Client: The target is an avidin family protein from Nitrosomonas, with this sequence: MSTDFTNWQIFQSNEDVLIIHSTLNGDQLTGTVVTDDEELVGQLNGSVTGTGFGSIADFKIFWDDGSVGSYLGTLDHDIRLVGITFSVDDPVTQETFVSS

The starting nanobody is: EVQLLESGGGEVQPGGSLRLSCAASGFTFSDYAMSWYRQAPGKQREWVSHIRADGVINYAESVKGRFTISRDNAKNTLYLQMSSLRAEDTAVYYCARISYDGVRKQYVWGQGTLVTVKP

Co-folded model of the target and the binder:
Amino acid sequence: MSTDFTNWQIFQSNEDVLIIHSTLNGDQLTGTVVTDDEELVGQLNGSVTGTGFGSIADFKIFWDDGSVGSYLGTLDHDIRLVGITFSVDDPVTQETFVSS
Amino acid sequence: EVQLLESGGGEVQPGGSLRLSCAASGFTFSDYAMSWYRQAPGKQREWVSHIRADGVINYAESVKGRFTISRDNAKNTLYLQMSSLRAEDTAVYYCARISYDGVRKQYVWGQGTLVTVKP
Repeated sequence: MSTDFTNWQIFQSNEDVLIIHSTLNGDQLTGTVVTDDEELVGQLNGSVTGTGFGSIADFKIFWDDGSVGSYLGTLDHDIRLVGITFSVDDPVTQETFVSS
Repeated sequence: EVQLLESGGGEVQPGGSLRLSCAASGFTFSDYAMSWYRQAPGKQREWVSHIRADGVINYAESVKGRFTISRDNAKNTLYLQMSSLRAEDTAVYYCARISYDGVRKQYVWGQGTLVTVKP
């Protein structure tokens, strides 16, 4: 499935699923995030630079518990965002992710 | 040190009520989502209900209308009011603190309290 950056999901290598409602205004990406079990809520802010295949997404999710996750990825040829995520406070701990 | 201690379990007849409590210490209670899970004999632990730090509440379908989750941030205590209890509610009930630590869900679990619904 391709990512439209309005209503989309992130699937992480640790099996976490994040549900995202966002707006892409120019390069600026902003939105809300909830875990698929609805237990945790966060706010997304960052950018998507480029068009189509090879676009770069660089954003953070600011969770209500005060933690921050950083997300860096590119759109692949299926227009899925693929990348890495890590905790801002502990960046050696990383996951991979793919959007849908 | 983060600690969660459940209490209030016991035996009850079908149709009866119990109130579970979870005393929390070692963290800023009001900042965290809190949850109840249960584990019946021979089954996997299952989610019952959660209350987010912003106050939003959700329930598993099997307990909607019968169970009420609440929290008292001044007392660092999470509650589960259970009513219209049924045999299938028999389980060890666990309190959990939920956080995301940026990229991963993290749970801190209590030791559990046993609820037995008997005929």

Consultant: All structures and all gains or losses in binding discussed here are computed predictions, with no measurement to confirm them.

Client: What does Gly102Thr do in the nanobody's CDR3?

Consultant: Predicted binding is weaker, so the starting design remains the parent. The glycine backbone hydrogen-bonds to target Trp63 and Ser67, whereas the mutant cannot be placed reliably. Threonine branches close to the backbone and may disturb that fit.

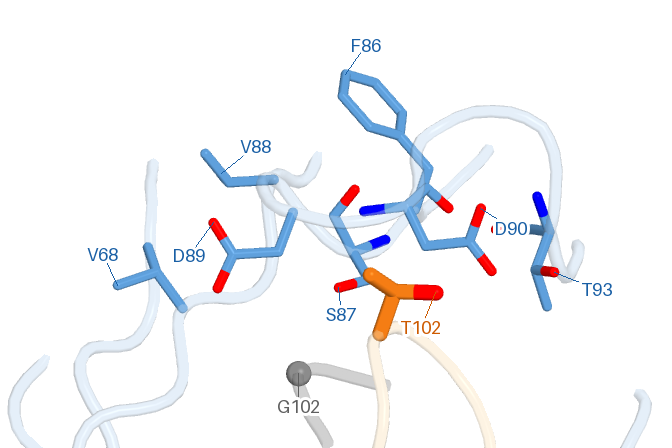
Gly102Thr, with the old residue gray, the new one orange, and target residues including Phe86, Ser87 and Asp90 blue. The close-ups each come from a single predicted structure, whose polar contacts are dashed; a bond that most other predictions lack is treated as absent in the text.

Client: What about Ala33Tyr in CDR1 with Arg52Tyr in CDR2?

Consultant: The pair is expected to reduce affinity and is dropped. In the parent, Ala33 only grazes target Glu39 and Leu40, while Arg52 rests against target Glu39 and Val41. The mutant has no dependable bound structure. Crowding or the loss of a positive charge beside an acidic loop could be responsible.

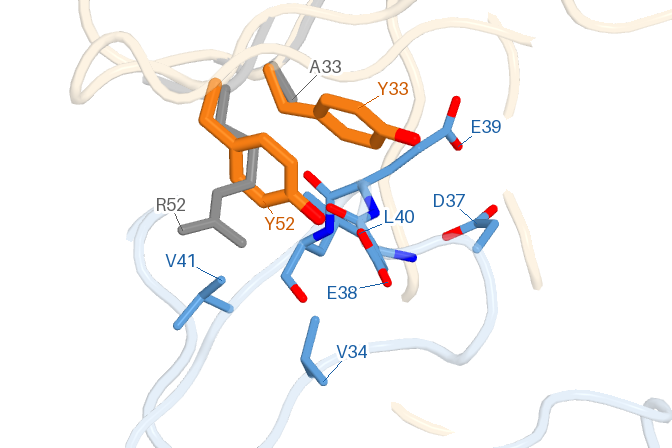
Arg52Tyr and Ala33Tyr beside target Glu38, Glu39, Leu40 and Val41.

Client: And Ser99Gly in CDR3?

Consultant: It is predicted to boost binding, and this mutant becomes the parent. Serine lies against target Asp65, while glycine just brushes that residue and Leu40. Elsewhere, binder Arg52 gains a hydrogen bond to the target's Glu38 backbone, and binder Arg104 loses contact with target Thr93. Since glycine adds little contact itself, it may help by letting the loop settle differently.

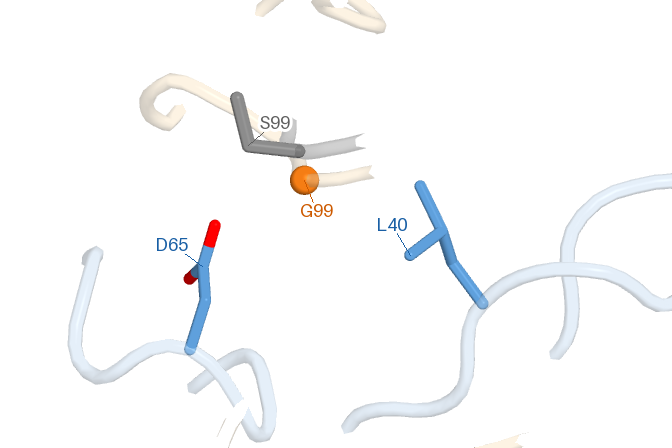
Ser99Gly near target Leu40 and Asp65.

Client: How does Ala33His fare with the CDR3 substitutions Tyr100Asn and Tyr107Arg?

Consultant: This mutant is expected to be a much weaker binder, so the parent stays. Tyr100 hydrogen-bonds to target Gln12 and Asp16 and nestles against Leu40 and Trp63, while Tyr107 hydrogen-bonds to target Glu39. No trustworthy complex emerges for the mutant. Asparagine probably cannot replace the ring's reach and nonpolar surface, although any of the substitutions could contribute.

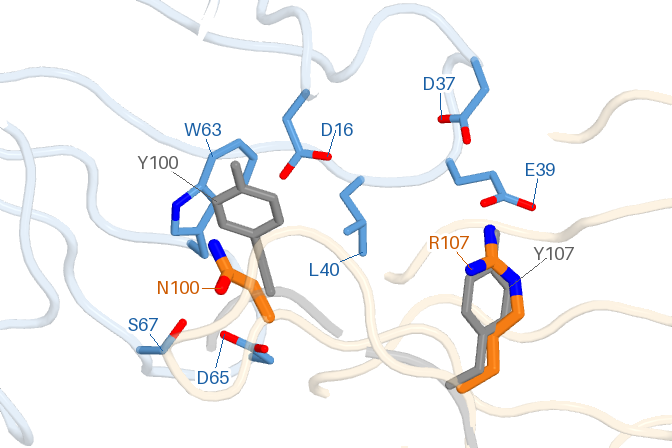
Tyr100Asn and Tyr107Arg with target Asp16, Glu39, Leu40 and Trp63.

Client: What happens with Asn58Tyr in CDR2 and Val103Gln in CDR3?

Consultant: Predicted binding is far weaker, and neither is kept. Asn58 hydrogen-bonds to target Glu38. Val103 lies on the target strand carrying Thr85, Phe86 and Ser87, its backbone bonded to target Gln12 and Asn14. The longer replacements may fit poorly, but their contacts are uncertain and their effects cannot be separated.

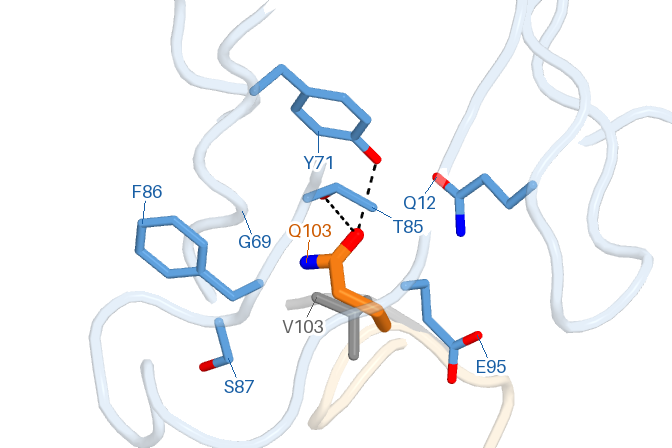
Val103Gln near target Gln12, Thr85, Phe86 and Ser87.

Client: What about Asp101Thr with Val103Asn, both in CDR3?

Consultant: Together they are expected to enhance affinity, and both enter the parent. Asp101 only skims target Asp65, Ser67 and Ser87, whereas the Thr101 backbone hydrogen-bonds to Ser87. Asn103 stays against target Thr85 and Phe86 and adds hydrogen bonds to the backbones of Thr85 and Thr93. Binder Arg104 also comes to rest on target Glu95. An amide can satisfy exposed backbone groups as valine cannot, and shedding a negative charge may suit this acidic surface, so either substitution could be helping.

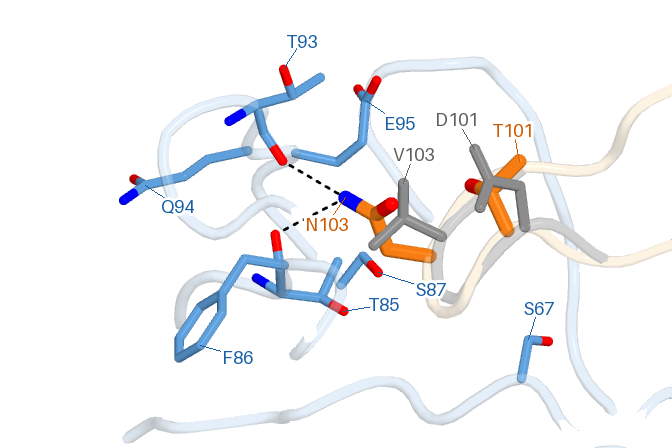
Val103Asn and Asp101Thr with target Ser67, Thr85, Ser87 and Thr93.

Client: Further along CDR3, what does Lys105Val do?

Consultant: It is predicted to diminish binding sharply, so lysine stays. Lys105 forms salt bridges with target Asp37 and Glu39, leans on Leu40, and bonds through its backbone to Asp16. The mutant's placement is unresolved, but short, neutral valine cannot form those salt bridges, which likely explains the loss.

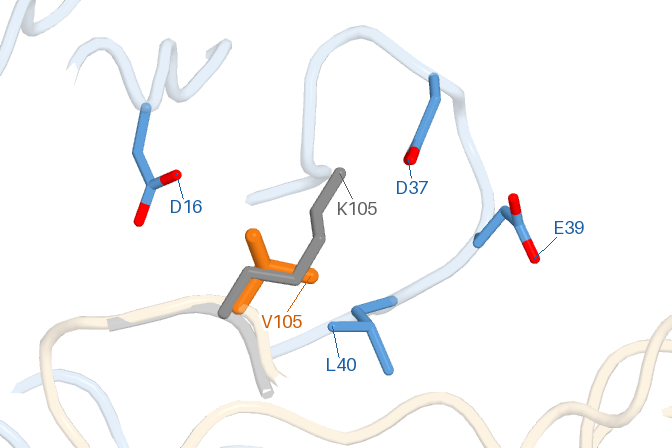
Lys105Val among target Asp16, Asp37, Glu39 and Leu40.

Client: And Ile98Val, Gly99Thr and Gly102Phe together in that loop?

Consultant: This mutant is expected to be a stronger binder and takes over as parent. Val98 keeps isoleucine's contacts with target Glu39 and Leu40, and Thr99 sits more fully against target Asp65. Phe102 trades glycine's backbone hydrogen bonds to target Ser67 and Gly69 for contact with Asp90.

Nearby, binder Tyr100 loses its backbone bond to target Ser67. Binder Asn103 now bonds to the side chain of target Thr85 instead of its backbone, gains a backbone bond to Asn14, and shifts its packing from Thr85 to Ser87. Added surface contact may outweigh the lost bonds, though no single substitution can be credited. In this setting, position 102 evidently need not be glycine.

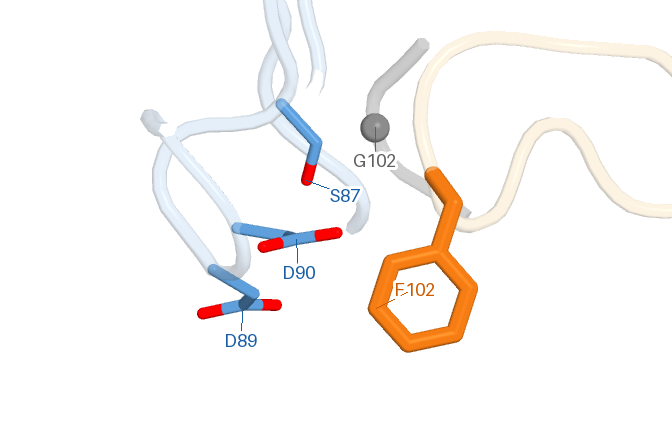
Gly102Phe beside target Ser87, Asp89 and Asp90.

Client: How does Arg52Phe do on its own?

Consultant: Predicted binding is much weaker, and arginine is retained. Arg52 hydrogen-bonds to the target's Glu38 backbone and stretches across Glu39, Leu40 and Val41. Phenylalanine gives no convincing bound arrangement. This acidic loop seems to prefer a flexible, positive hydrogen-bond donor to a ring, which also fits the earlier tyrosine mutant.

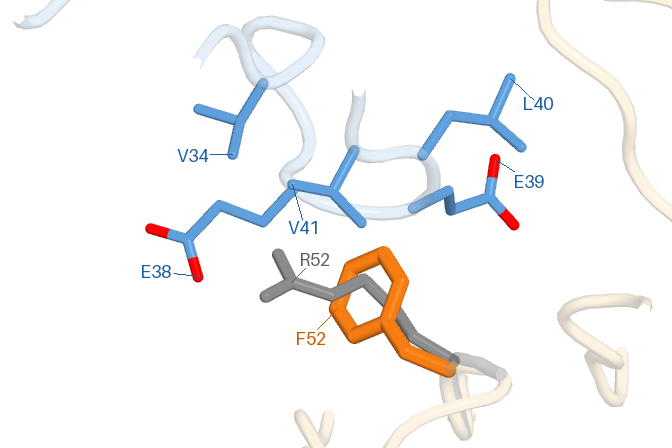
Arg52Phe with target Glu38, Glu39, Leu40 and Val41.

Client: What about Phe102Tyr with Asn103Ala?

Consultant: They are expected to reduce affinity greatly, so the parent is unchanged. Tyr102 meets target Asp90 as phenylalanine does. Ala103 keeps the backbone bond to target Asn14 and contact with Phe86, but loses the Thr85 hydrogen bond and the Ser87 contact. Binder Tyr100 regains its backbone bond to target Ser67. The lost contacts point toward alanine as the cause, although a cost from tyrosine's hydroxyl cannot be excluded.

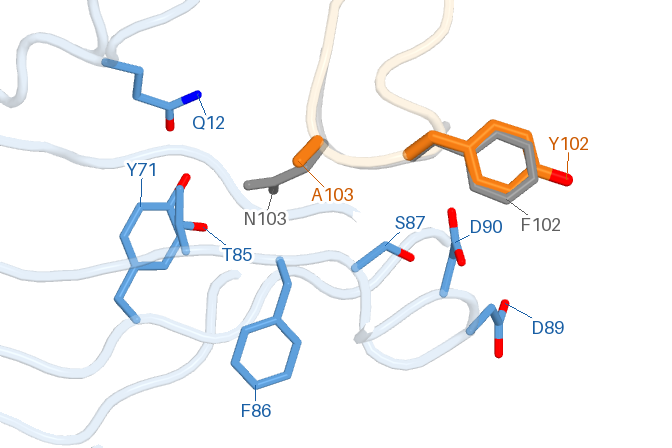
Asn103Ala and Phe102Tyr near target Thr85, Phe86, Ser87 and Asp90.

Client: And Asn103Val, which restores the starting residue?

Consultant: The reversion is predicted to diminish binding severely, and asparagine stays. The mutant's contacts cannot be assigned, but valine's side chain cannot hydrogen-bond to target Thr85. Valine is accommodated in earlier parents, so the altered loop may now depend on that polar contact.

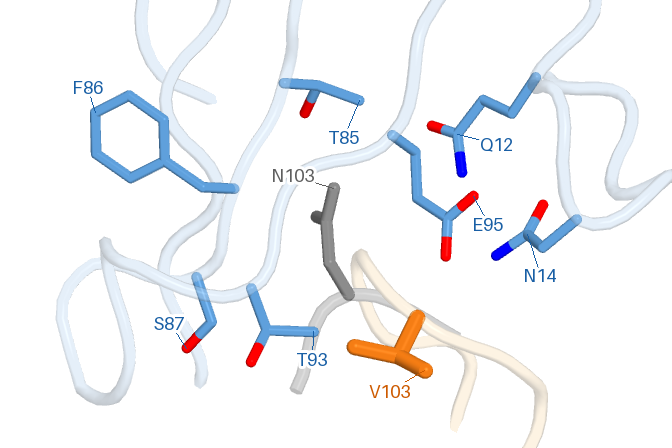
Asn103Val with target Asn14, Thr85, Phe86 and Ser87.

Client: What comes of His50Asn and Arg52Leu in CDR2, plus Thr99Val?

Consultant: A far weaker binder is expected, and none is carried forward. His50 and Arg52 both hydrogen-bond to the target's Glu38 backbone and press against Glu39, while Thr99 touches target Asp65. With no reliable model of the mutant complex, I can only infer that shorter CDR2 side chains lose their hold on the acidic loop. Removing threonine's hydroxyl may also matter.

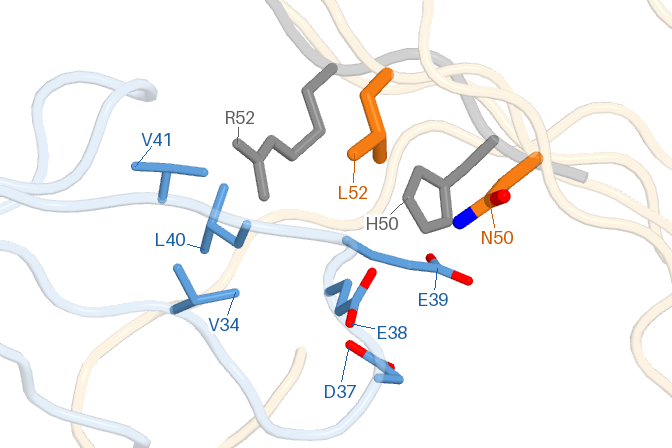
Arg52Leu and His50Asn beside target Glu38, Glu39 and Val41.

Client: How about Asn103Trp?

Consultant: Predicted binding is far weaker, so the parent stands. Asparagine fits against target Thr85, Phe86 and Ser87, while the tryptophan mutant finds no well-defined placement. Its large ring probably cannot reproduce the small amide's hydrogen-bond geometry along that strand.

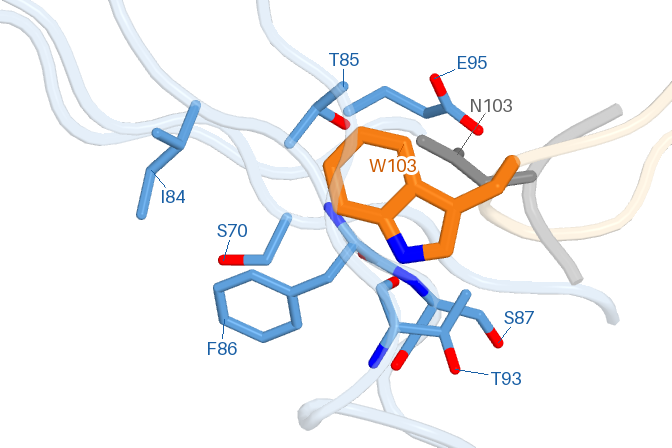
Asn103Trp near target Thr85, Phe86, Ser87 and Thr93.

Client: What does Ala53Arg do in CDR2?

Consultant: It is expected to enhance affinity and joins the parent. Alanine makes no consistent contact, whereas arginine reaches the backbone of target Asp64 with a hydrogen bond. Binder Tyr100 also recovers its backbone bond to target Ser67. The positive charge may additionally ease repulsion between binder Asp54 and target Asp64.

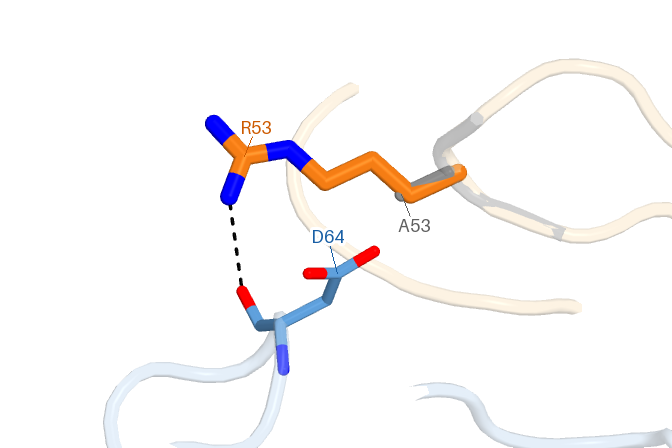
Ala53Arg beside target Asp64.

Client: And Ser35Asn in CDR1?

Consultant: That is predicted to diminish binding greatly, so serine remains. Ser35 hydrogen-bonds to target Glu39, and the mutant's binding arrangement is unclear. Asparagine can also donate hydrogen bonds, but may be too large where so many binder side chains converge on one glutamate.

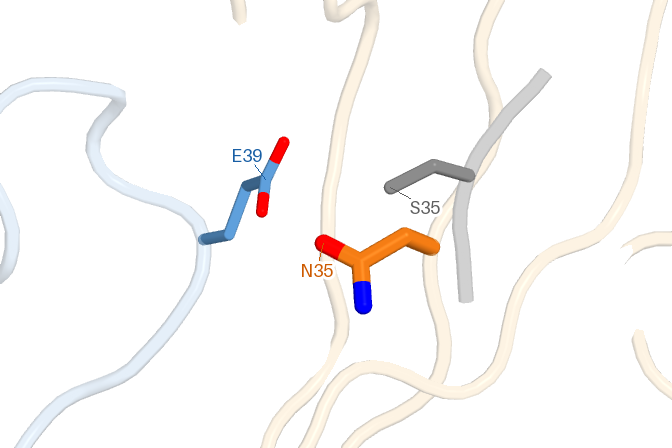
Ser35Asn next to target Glu39.

Client: What about Val98Thr, Tyr100Val and Phe102Leu in CDR3?

Consultant: This mutant is expected to be a much weaker binder and is set aside. In the parent, Val98 contacts target Glu39 and Leu40, Phe102 meets target Asp90, and Tyr100 spans target Gln12, Asp16, Thr35, Leu40 and Trp63. The new contacts are too uncertain to describe. Losing tyrosine's ring and hydroxyl is a plausible cause, but Tyr100 is never changed alone.

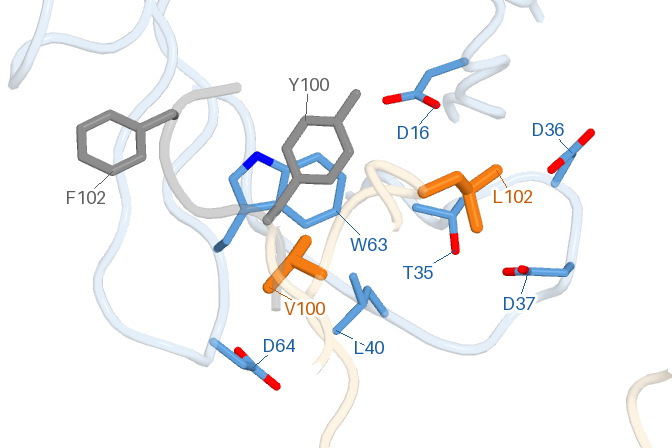
Tyr100Val and Phe102Leu with target Asp16, Thr35, Leu40 and Trp63.

Client: Which design comes out best overall?

Consultant: The one carrying Ala53Arg, Ile98Val, Ser99Thr, Asp101Thr, Gly102Phe and Val103Asn relative to the start. Its predicted binding is far stronger than the starting nanobody's, and its interface is modelled with confidence.

Its sequence is: EVQLLESGGGEVQPGGSLRLSCAASGFTFSDYAMSWYRQAPGKQREWVSHIRRDGVINYAESVKGRFTISRDNAKNTLYLQMSSLRAEDTAVYYCARVTYTFNRKQYVWGQGTLVTVKP

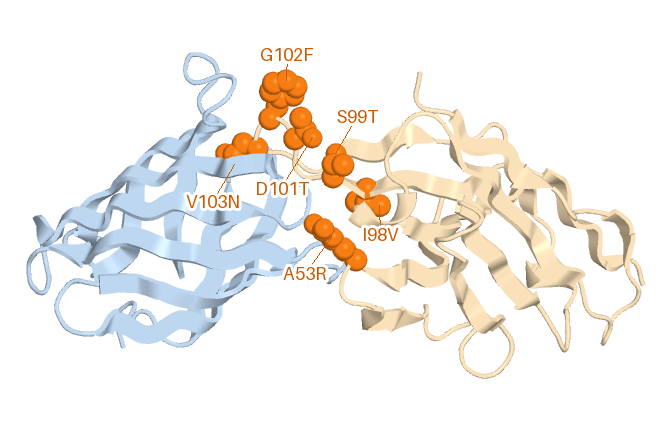
The whole final complex, with the target pale blue, the binder pale orange and side chains that differ from the start as orange spheres.

Client: So what does this target want from a binder?

Consultant: The predictions favor positive charges and hydrogen-bond donors around the target's Asp37, Glu38 and Glu39. Binder Arg52, Lys105 and a small Ser35 have the clearest support, with Tyr37, His50, Asn58 and Tyr107 adding modelled hydrogen bonds. Arg53 extends this pattern to target Asp64.

In CDR3, they favor tyrosine at 100 against target Leu40 and Trp63, and asparagine's compact amide at 103 beside target Thr85. Binder Val98, Thr99, Thr101 and Phe102 are supported only in combinations. The predictions argue against removing the positive charge at 52 or 105, enlarging Ser35, shrinking Tyr100, or replacing Asn103 with a nonpolar side chain, whether small or large.